The binder covers an exposed β-strand and the neighbouring helices and loops of a methyltransferase domain-containing protein from Pseudomonadaceae. It is an 87-residue minibinder that lays its first strand alongside the target's, with its second strand and third helix meeting the surface on either side. The structures and outcomes described here are computational predictions, likely but not verified by experiment.

Target sequence: MQDQHFDDLSIRFAQKIYGSNKGAIRLAVLQADITEVVPQRPLRVLDIGAGLGHMALWLAQQGHQVTLVEPALAMLEAAQQRFRDAQCQATFIHADWQSFTEQHQQPYDLVLCHAVLEWLAQPSAILTALHRLTATDGWLSLAFYNKDGLILQNLRKH

Starting binder: MEILITIFYSPKTNKIYMPVRILSDDDDDDDDDDEIETFTVNDLEEFLKVAPNAYDIAKEFSPDFGEKDKGGKPLLVFIVEVLKELN

Structure prediction before any mutation:
Amino acid sequence: MQDQHFDDLSIRFAQKIYGSNKGAIRLAVLQADITEVVPQRPLRVLDIGAGLGHMALWLAQQGHQVTLVEPALAMLEAAQQRFRDAQCQATFIHADWQSFTEQHQQPYDLVLCHAVLEWLAQPSAILTALHRLTATDGWLSLAFYNKDGLILQNLRKH
Amino acid sequence: MEILITIFYSPKTNKIYMPVRILSDDDDDDDDDDEIETFTVNDLEEFLKVAPNAYDIAKEFSPDFGEKDKGGKPLLVFIVEVLKELN
């Protein structure tokens, strides 16, 4: 069995960030960006590094078919509970991005990879996989934070 | 101060759309003073002309990319170059 106290700390940190006014503003800004850029029809959505599932749930509530990929089991289980509480469905995959992208070939209409790239030593491999998993008529959405955001992300590892 | 940088990439057009949001942590009490700057650009060169502050911030982002070596690139520039090369 995995170390649950590390998972618990990650959950508490994420809940504090998304429960604050700043976290709600960040979520609203990302949602506004997607609404401005992405078609308003039901899409097949992939969320790599989905965390607690806030963005994925919002997309699922708009009628999109959402797949969440999250390597941290405690984070994924919290996202599953968030979907249950909202009476909403999605596909949940407990995997890192490499395992997922090696086993899945069908592209998506919208691919999200938020707050993932700044932690990788060699982001070219994931960018190649994300590009392949994005349909020709689809969209790839990347998001990352500056120096202050990296401090917050470091706290999430614990 | 948190700077959130987002990129939308379309394989069909090989274009990058970059709405840049600046989320200040010193603006606690007044939503009217929250400045959300949005830039939509076709490529990196156009972006660098219209949003130099976001580029300067991206250059200092993560010591793994922006300033590690003499030819180092900000994460933003690296992402743009990789995506354009793949198409």

Every change is made in the binder, and each design is compared with its parent, the best design up to that point.

## Design 1: L4V and S10H

Problem: What happens when the first strand takes both L4V and S10H?

Solution: The modelled interaction gets stronger, and this design becomes the parent. The smaller V4 keeps target Y145 but gives up L30. H10 retains serine's contact with target W139 and also reaches D137, packing against it and forming a hydrogen bond. That bond may help, but the pose shifts and the changes arrive together, so neither can take sole credit.

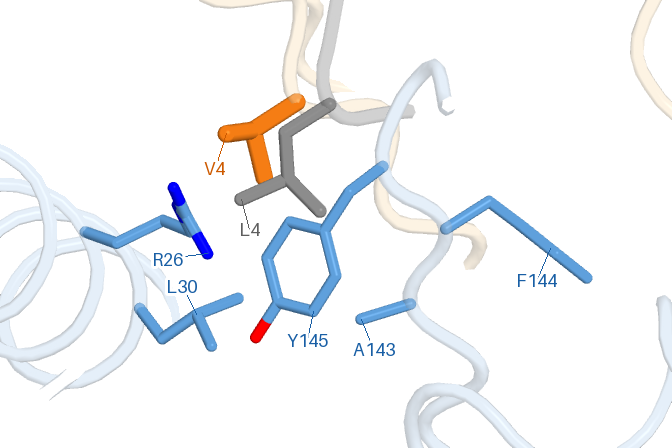
L4V near target L30 and Y145, with the old side chain in gray, the new in orange and target residues in blue. Here and below, any dashes link polar atoms that lie close in one sampled model; the text follows the consensus of the predictions, so the two can differ.

## Design 2: D34K and E35L

Problem: D34K reverses a charge in a binder loop, and E35L removes the one next to it. Does it matter?

Solution: The pair is predicted to be harmless, and the parent stays. Neither position has a steady hold on the target before or after, which probably explains the indifference.

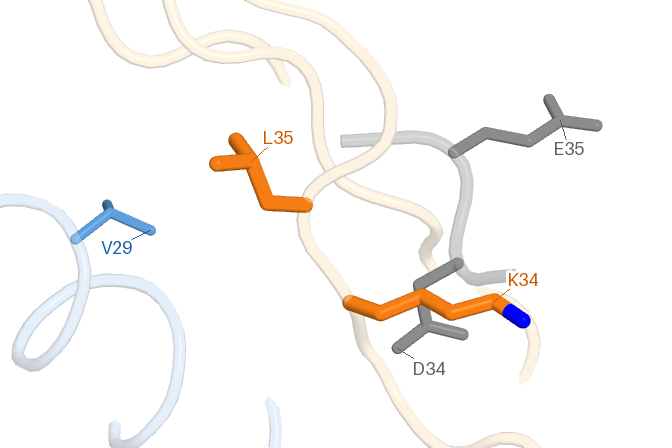
D34K and E35L with target V29, the old binder overlaid on the new pose.

## Design 3: I7T and D25E

Problem: How does the binder fare with I7T in the first strand and D25E in a loop?

Solution: It scores far below the parent. E25 preserves the salt bridge to target K22. T7 keeps the backbone hydrogen bond to target L142 but loses isoleucine's packing against F144, and binder H10 lets go of target D137. A small polar side chain beside an aromatic ring is the likelier culprit, though it is not tested alone.

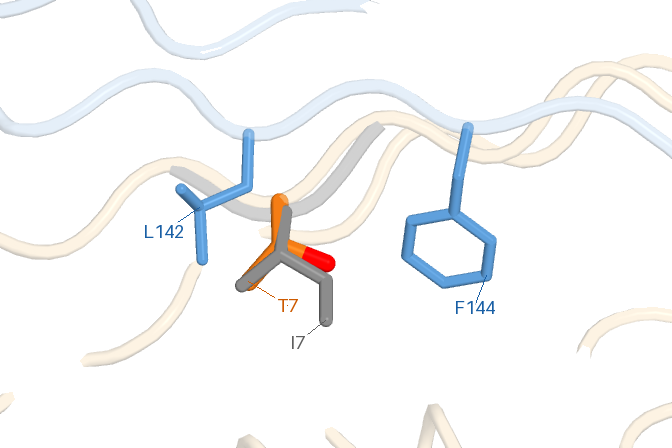
I7T beside target L142 and F144.

## Design 4: I3T and N53S

Problem: Now put threonine earlier in the strand, as I3T, and add N53S in the second helix. What follows?

Solution: The design scores about level with the parent, which is retained. T3 keeps the backbone pairing with target N146, though another hydrogen bond to that residue goes. Position 53 stays off the interface. The pose shifts and binder R21 gains a salt bridge to target E36, so gains may offset losses.

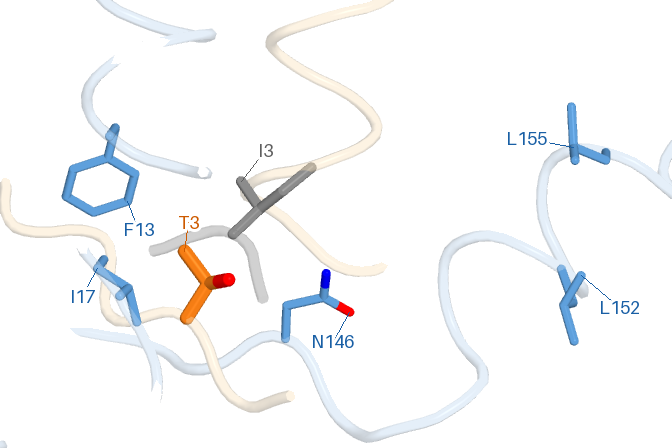
I3T among target N146, L152 and L155.

## Design 5: V4M, I7Y and N53I

Problem: What comes of enlarging two strand residues, V4M and I7Y, together with N53I?

Solution: The modelled interaction gets much weaker. M4 adds target R26, V29 and L30 to valine's contact with Y145, and Y7 adds packing on target L142, while I53 remains uninvolved. The pose moves, and binder L76 loses target F144. The extra bulk may disturb the fit, but the contacts alone do not explain so large a drop.

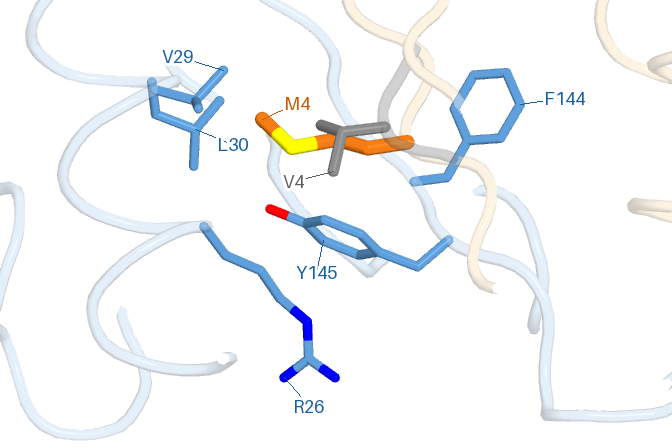
V4M with target R26, V29, L30 and Y145.

## Design 6: D27H, N53R and E60F

Problem: D27H in a loop, with N53R and E60F in the second helix, makes the binder less negative. What is the effect?

Solution: There is little predicted difference, and the changes are not kept. Positions 27 and 53 make no lasting contact in either form. E60 rests on target I151, whereas F60 only grazes N146, suggesting that the ring finds little to bury itself against.

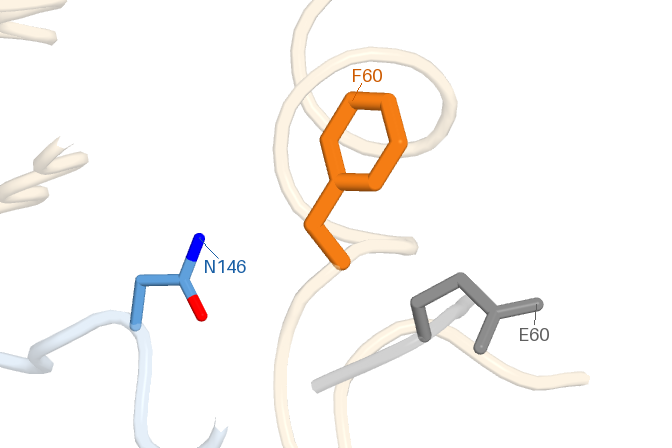
E60F near target N146, with the old binder superimposed on the new pose.

## Design 7: F8V, P19A and F65L

Problem: Suppose we trim side chains, with F8V in the first strand, P19A in the second and F65L in a loop. Where does the design land?

Solution: It scores roughly the same, so the parent stands. V8 holds target V37 and W139 but loses D33, I34 and S141. A19 only brushes target D33, on which proline packs, and position 65 loses a faint touch on target A121. New packing by binder E2 and I5 may compensate.

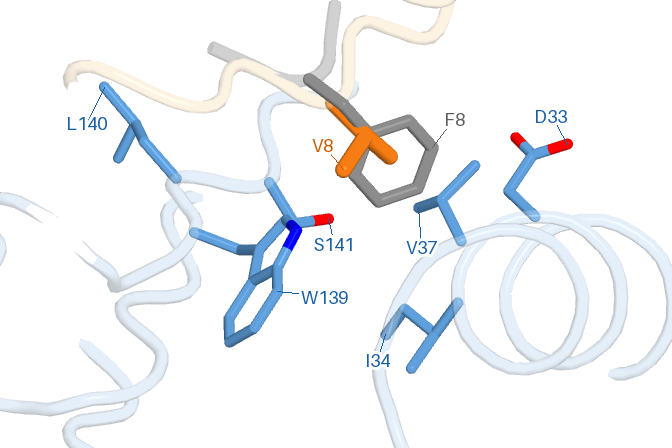
F8V amid target D33, I34, V37, W139 and S141.

## Design 8: S24Y, L48R and K68D

Problem: What do the loop changes S24Y and K68D do alongside L48R in the first helix?

Solution: They are predicted to be helpful, and all three pass into the new parent. None of the old residues has a steady target contact. Now Y24 skims target K22 and D68 lies against A121, while R48 stays clear. Binder F65 also gains target W119 and L120. Better seating of the loop carrying F65 and D68 is a plausible reason, although no change is isolated.

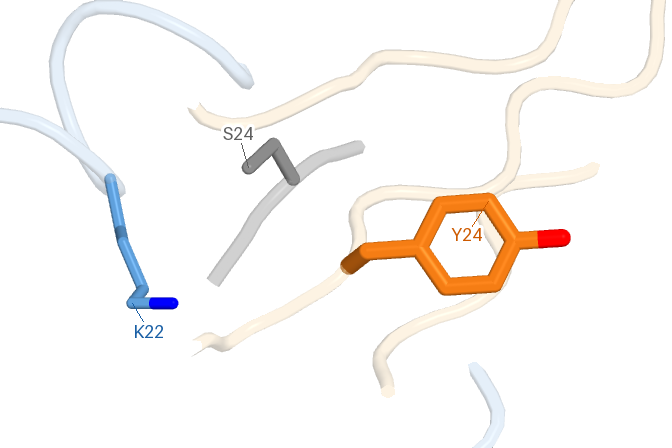
S24Y next to target K22.

## Design 9: I5N and F78E

Problem: How does the interface respond to polar residues, I5N in the first strand and F78E in the third helix?

Solution: The combination is predicted to be very harmful. N5 keeps the backbone bond to target F144 and even packs against it, but the pose shifts and binder I3 loses its hydrogen bonds to target N146. E78 retains target P123 and drops S124. Both a loosened strand end and a charge beside nonpolar surface could contribute.

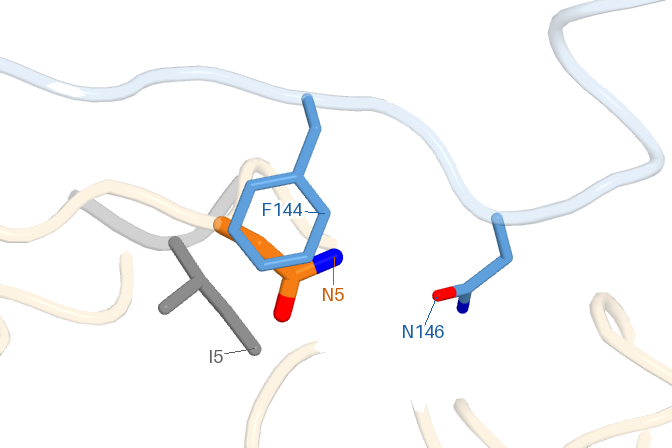
I5N with target F144 and N146.

## Design 10: D33A and D34K

Problem: D34K returns, this time with D33A in the same binder loop. What should we expect?

Solution: The modelled interaction is essentially unchanged, and so the parent remains. Binder position 33 engages nothing either way. K34 now reaches target S20 and I25, but contact from a presumably flexible loop seems to be worth little here.

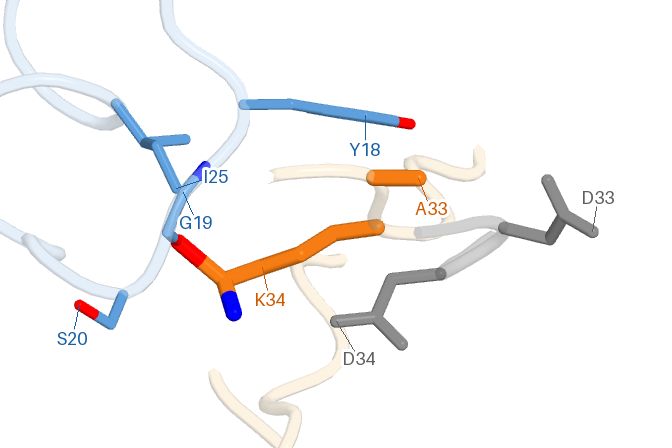
Binder D33A and D34K near target Y18, G19, S20 and I25.

## Design 11: Y9A and F65L

Problem: What if two aromatic rings are replaced, through Y9A in the first strand and F65L in a loop?

Solution: This design scores far below its parent. L65 touches target W119, L120 and A121, just as phenylalanine does. A9 keeps its backbone bond to target L140 but no longer reaches H131, and binder residues 10 to 12 lose contacts with target T136 and D137. This points to the tyrosine as a brace for that end of the strand, although F65L may share the cost.

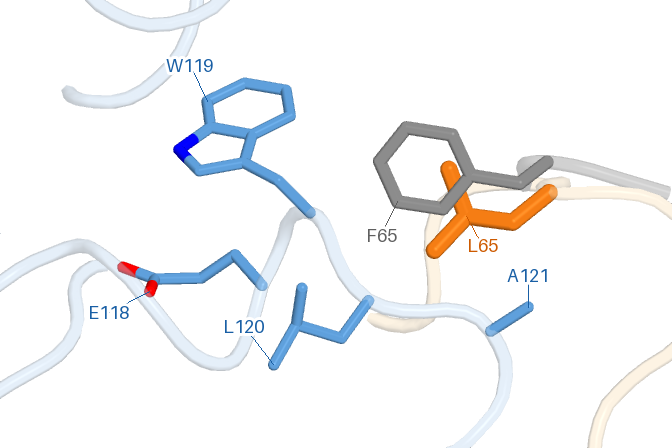
F65L beside target W119, L120 and A121.

## Design 12: D25Y and S62N

Problem: Which way do two loop changes, D25Y and S62N, move the design?

Solution: The modelled interaction gets weaker. Y25 still leans on target K22 but cannot form aspartate's salt bridge. N62 keeps serine's packing on target E118 and adds a hydrogen bond to its backbone, while binder D68 loses target A121. The lost charge pair may outweigh the new bond.

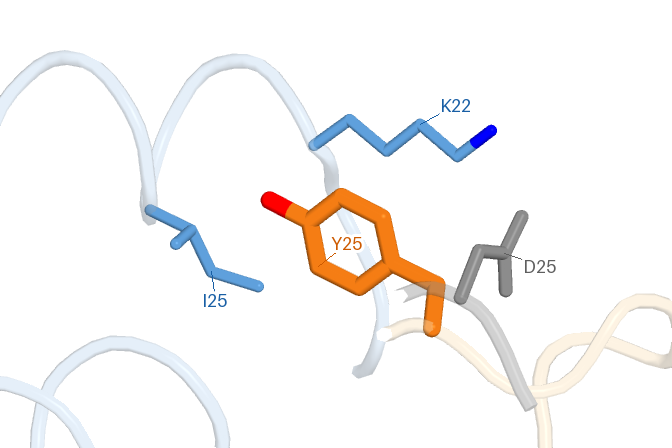
D25Y with target K22 and I25, the old binder laid over the new pose.

## Design 13: I3A, V4L and E35L

Problem: V4L restores the original leucine, with I3A beside it and E35L in a loop. How does this compare?

Solution: It scores far below the parent. A3 keeps the backbone pairing with target N146 but loses the packing and the other hydrogen bond there. L4 adds target V29 and L30, and L35 finds no partner. As the pose shifts, binder I7 and F61 both leave target F144. Redistributing bulk along the strand may unseat it.

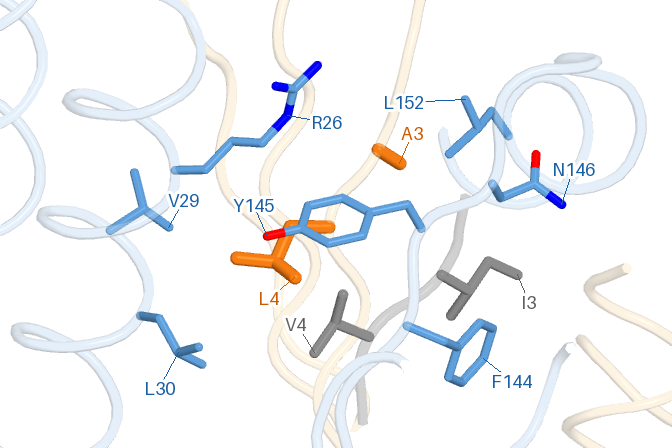
I3A and V4L near target V29, L30, Y145 and N146, with the old binder overlaid on the new pose.

## Design 14: I5F and T6V

Problem: In the middle of the first strand, I5F adds a ring and T6V swaps a hydroxyl for a methyl. What results?

Solution: The changes are predicted to be harmful. F5 keeps the backbone bond and adds packing on target F144 and N146, while position 6 moves from target A143 to L30. Binder I7 loses target F144, and binder I3 and I57 lose their packing on target N146, so the ring may win its contacts by displacing others.

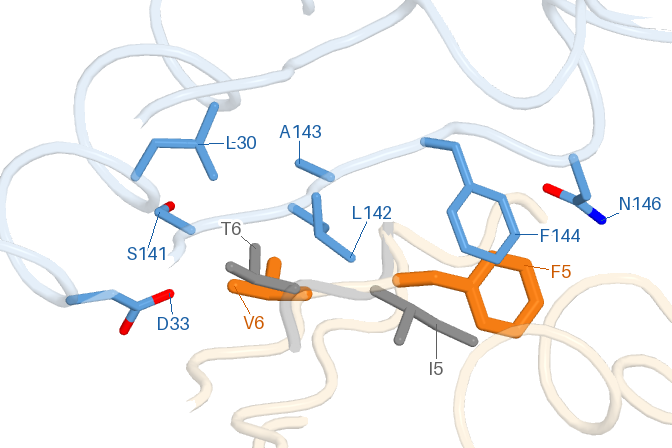
I5F and T6V with target L30, A143, F144 and N146.

## Design 15: R21H and V82Y

Problem: What happens with R21H in the second strand and V82Y in the third helix?

Solution: The design scores above the parent, and both changes are kept. H21 stays on target V29 and trades arginine's salt bridge with target D33 for packing and a hydrogen bond. Y82 keeps target L127, adds S124 and hydrogen-bonds to T128, and binder L83 gains target L127 and L140. Tyrosine's ring and hydroxyl seem suited to this partly polar helix, though its share cannot be separated from that of H21.

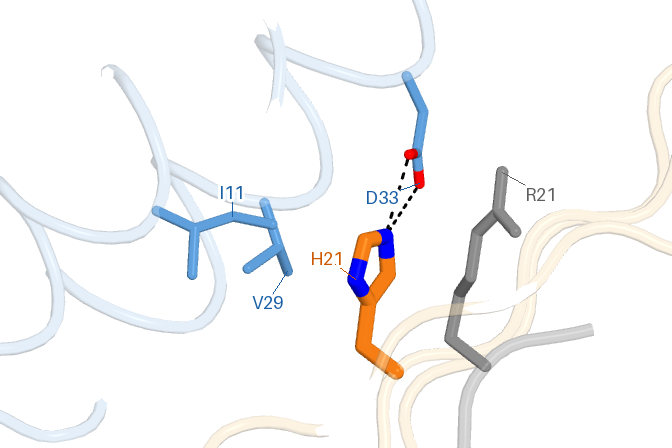
R21H beside target V29 and D33.

## The resulting binder

Design 15 is the best overall. It carries L4V, S10H, R21H, S24Y, L48R, K68D and V82Y, scores far above the starting binder, and has a confidently predicted interface.

Final binder: MEIVITIFYHPKTNKIYMPVHILYDDDDDDDDDDEIETFTVNDLEEFRKVAPNAYDIAKEFSPDFGEDDKGGKPLLVFIVEYLKELN

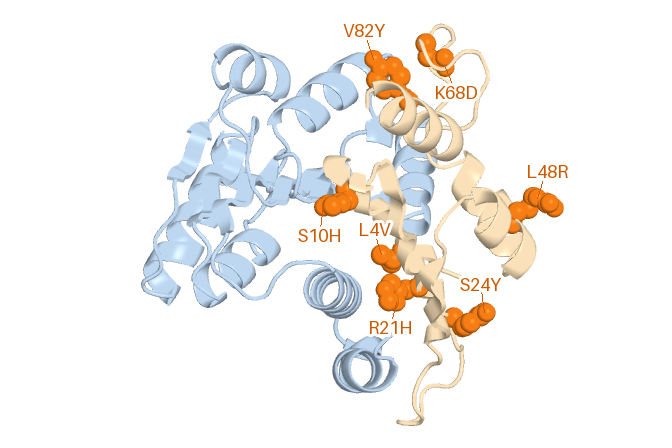
The final complex, with the target in pale blue, the binder in pale orange and side chains that differ from the start as orange spheres.

## What this target wants

The predictions favor a binder strand whose backbone pairs with target F144, L142 and L140 through positions 5, 7 and 9. Side-chain preferences are inferred from grouped changes: compact valine at 4, isoleucine at 5 and 7, an aromatic at 9 against target H131, and histidine at 10 to reach target D137. Smaller residues appear tolerable at 8 and 19.

Around that strand, the favored binder presents a hydrophobic helix face, L75, L76, F78, I79 and L83, to target L117, P123, L127 and F144, with tyrosine at 82 bonding to target T128. It also has a hydrogen-bond donor at 21 for target D33, an acid at 25 for target K22, and a loop carrying F65 and D68 against target W119 to A121.

The predictions argue against combinations that put polar or aromatic residues at 5 or 7, cut 3 or 9 down to alanine, place a charge at 78 or remove the acid at 25. The charge changes tried at binder 27 and 33 to 35 make little predicted difference.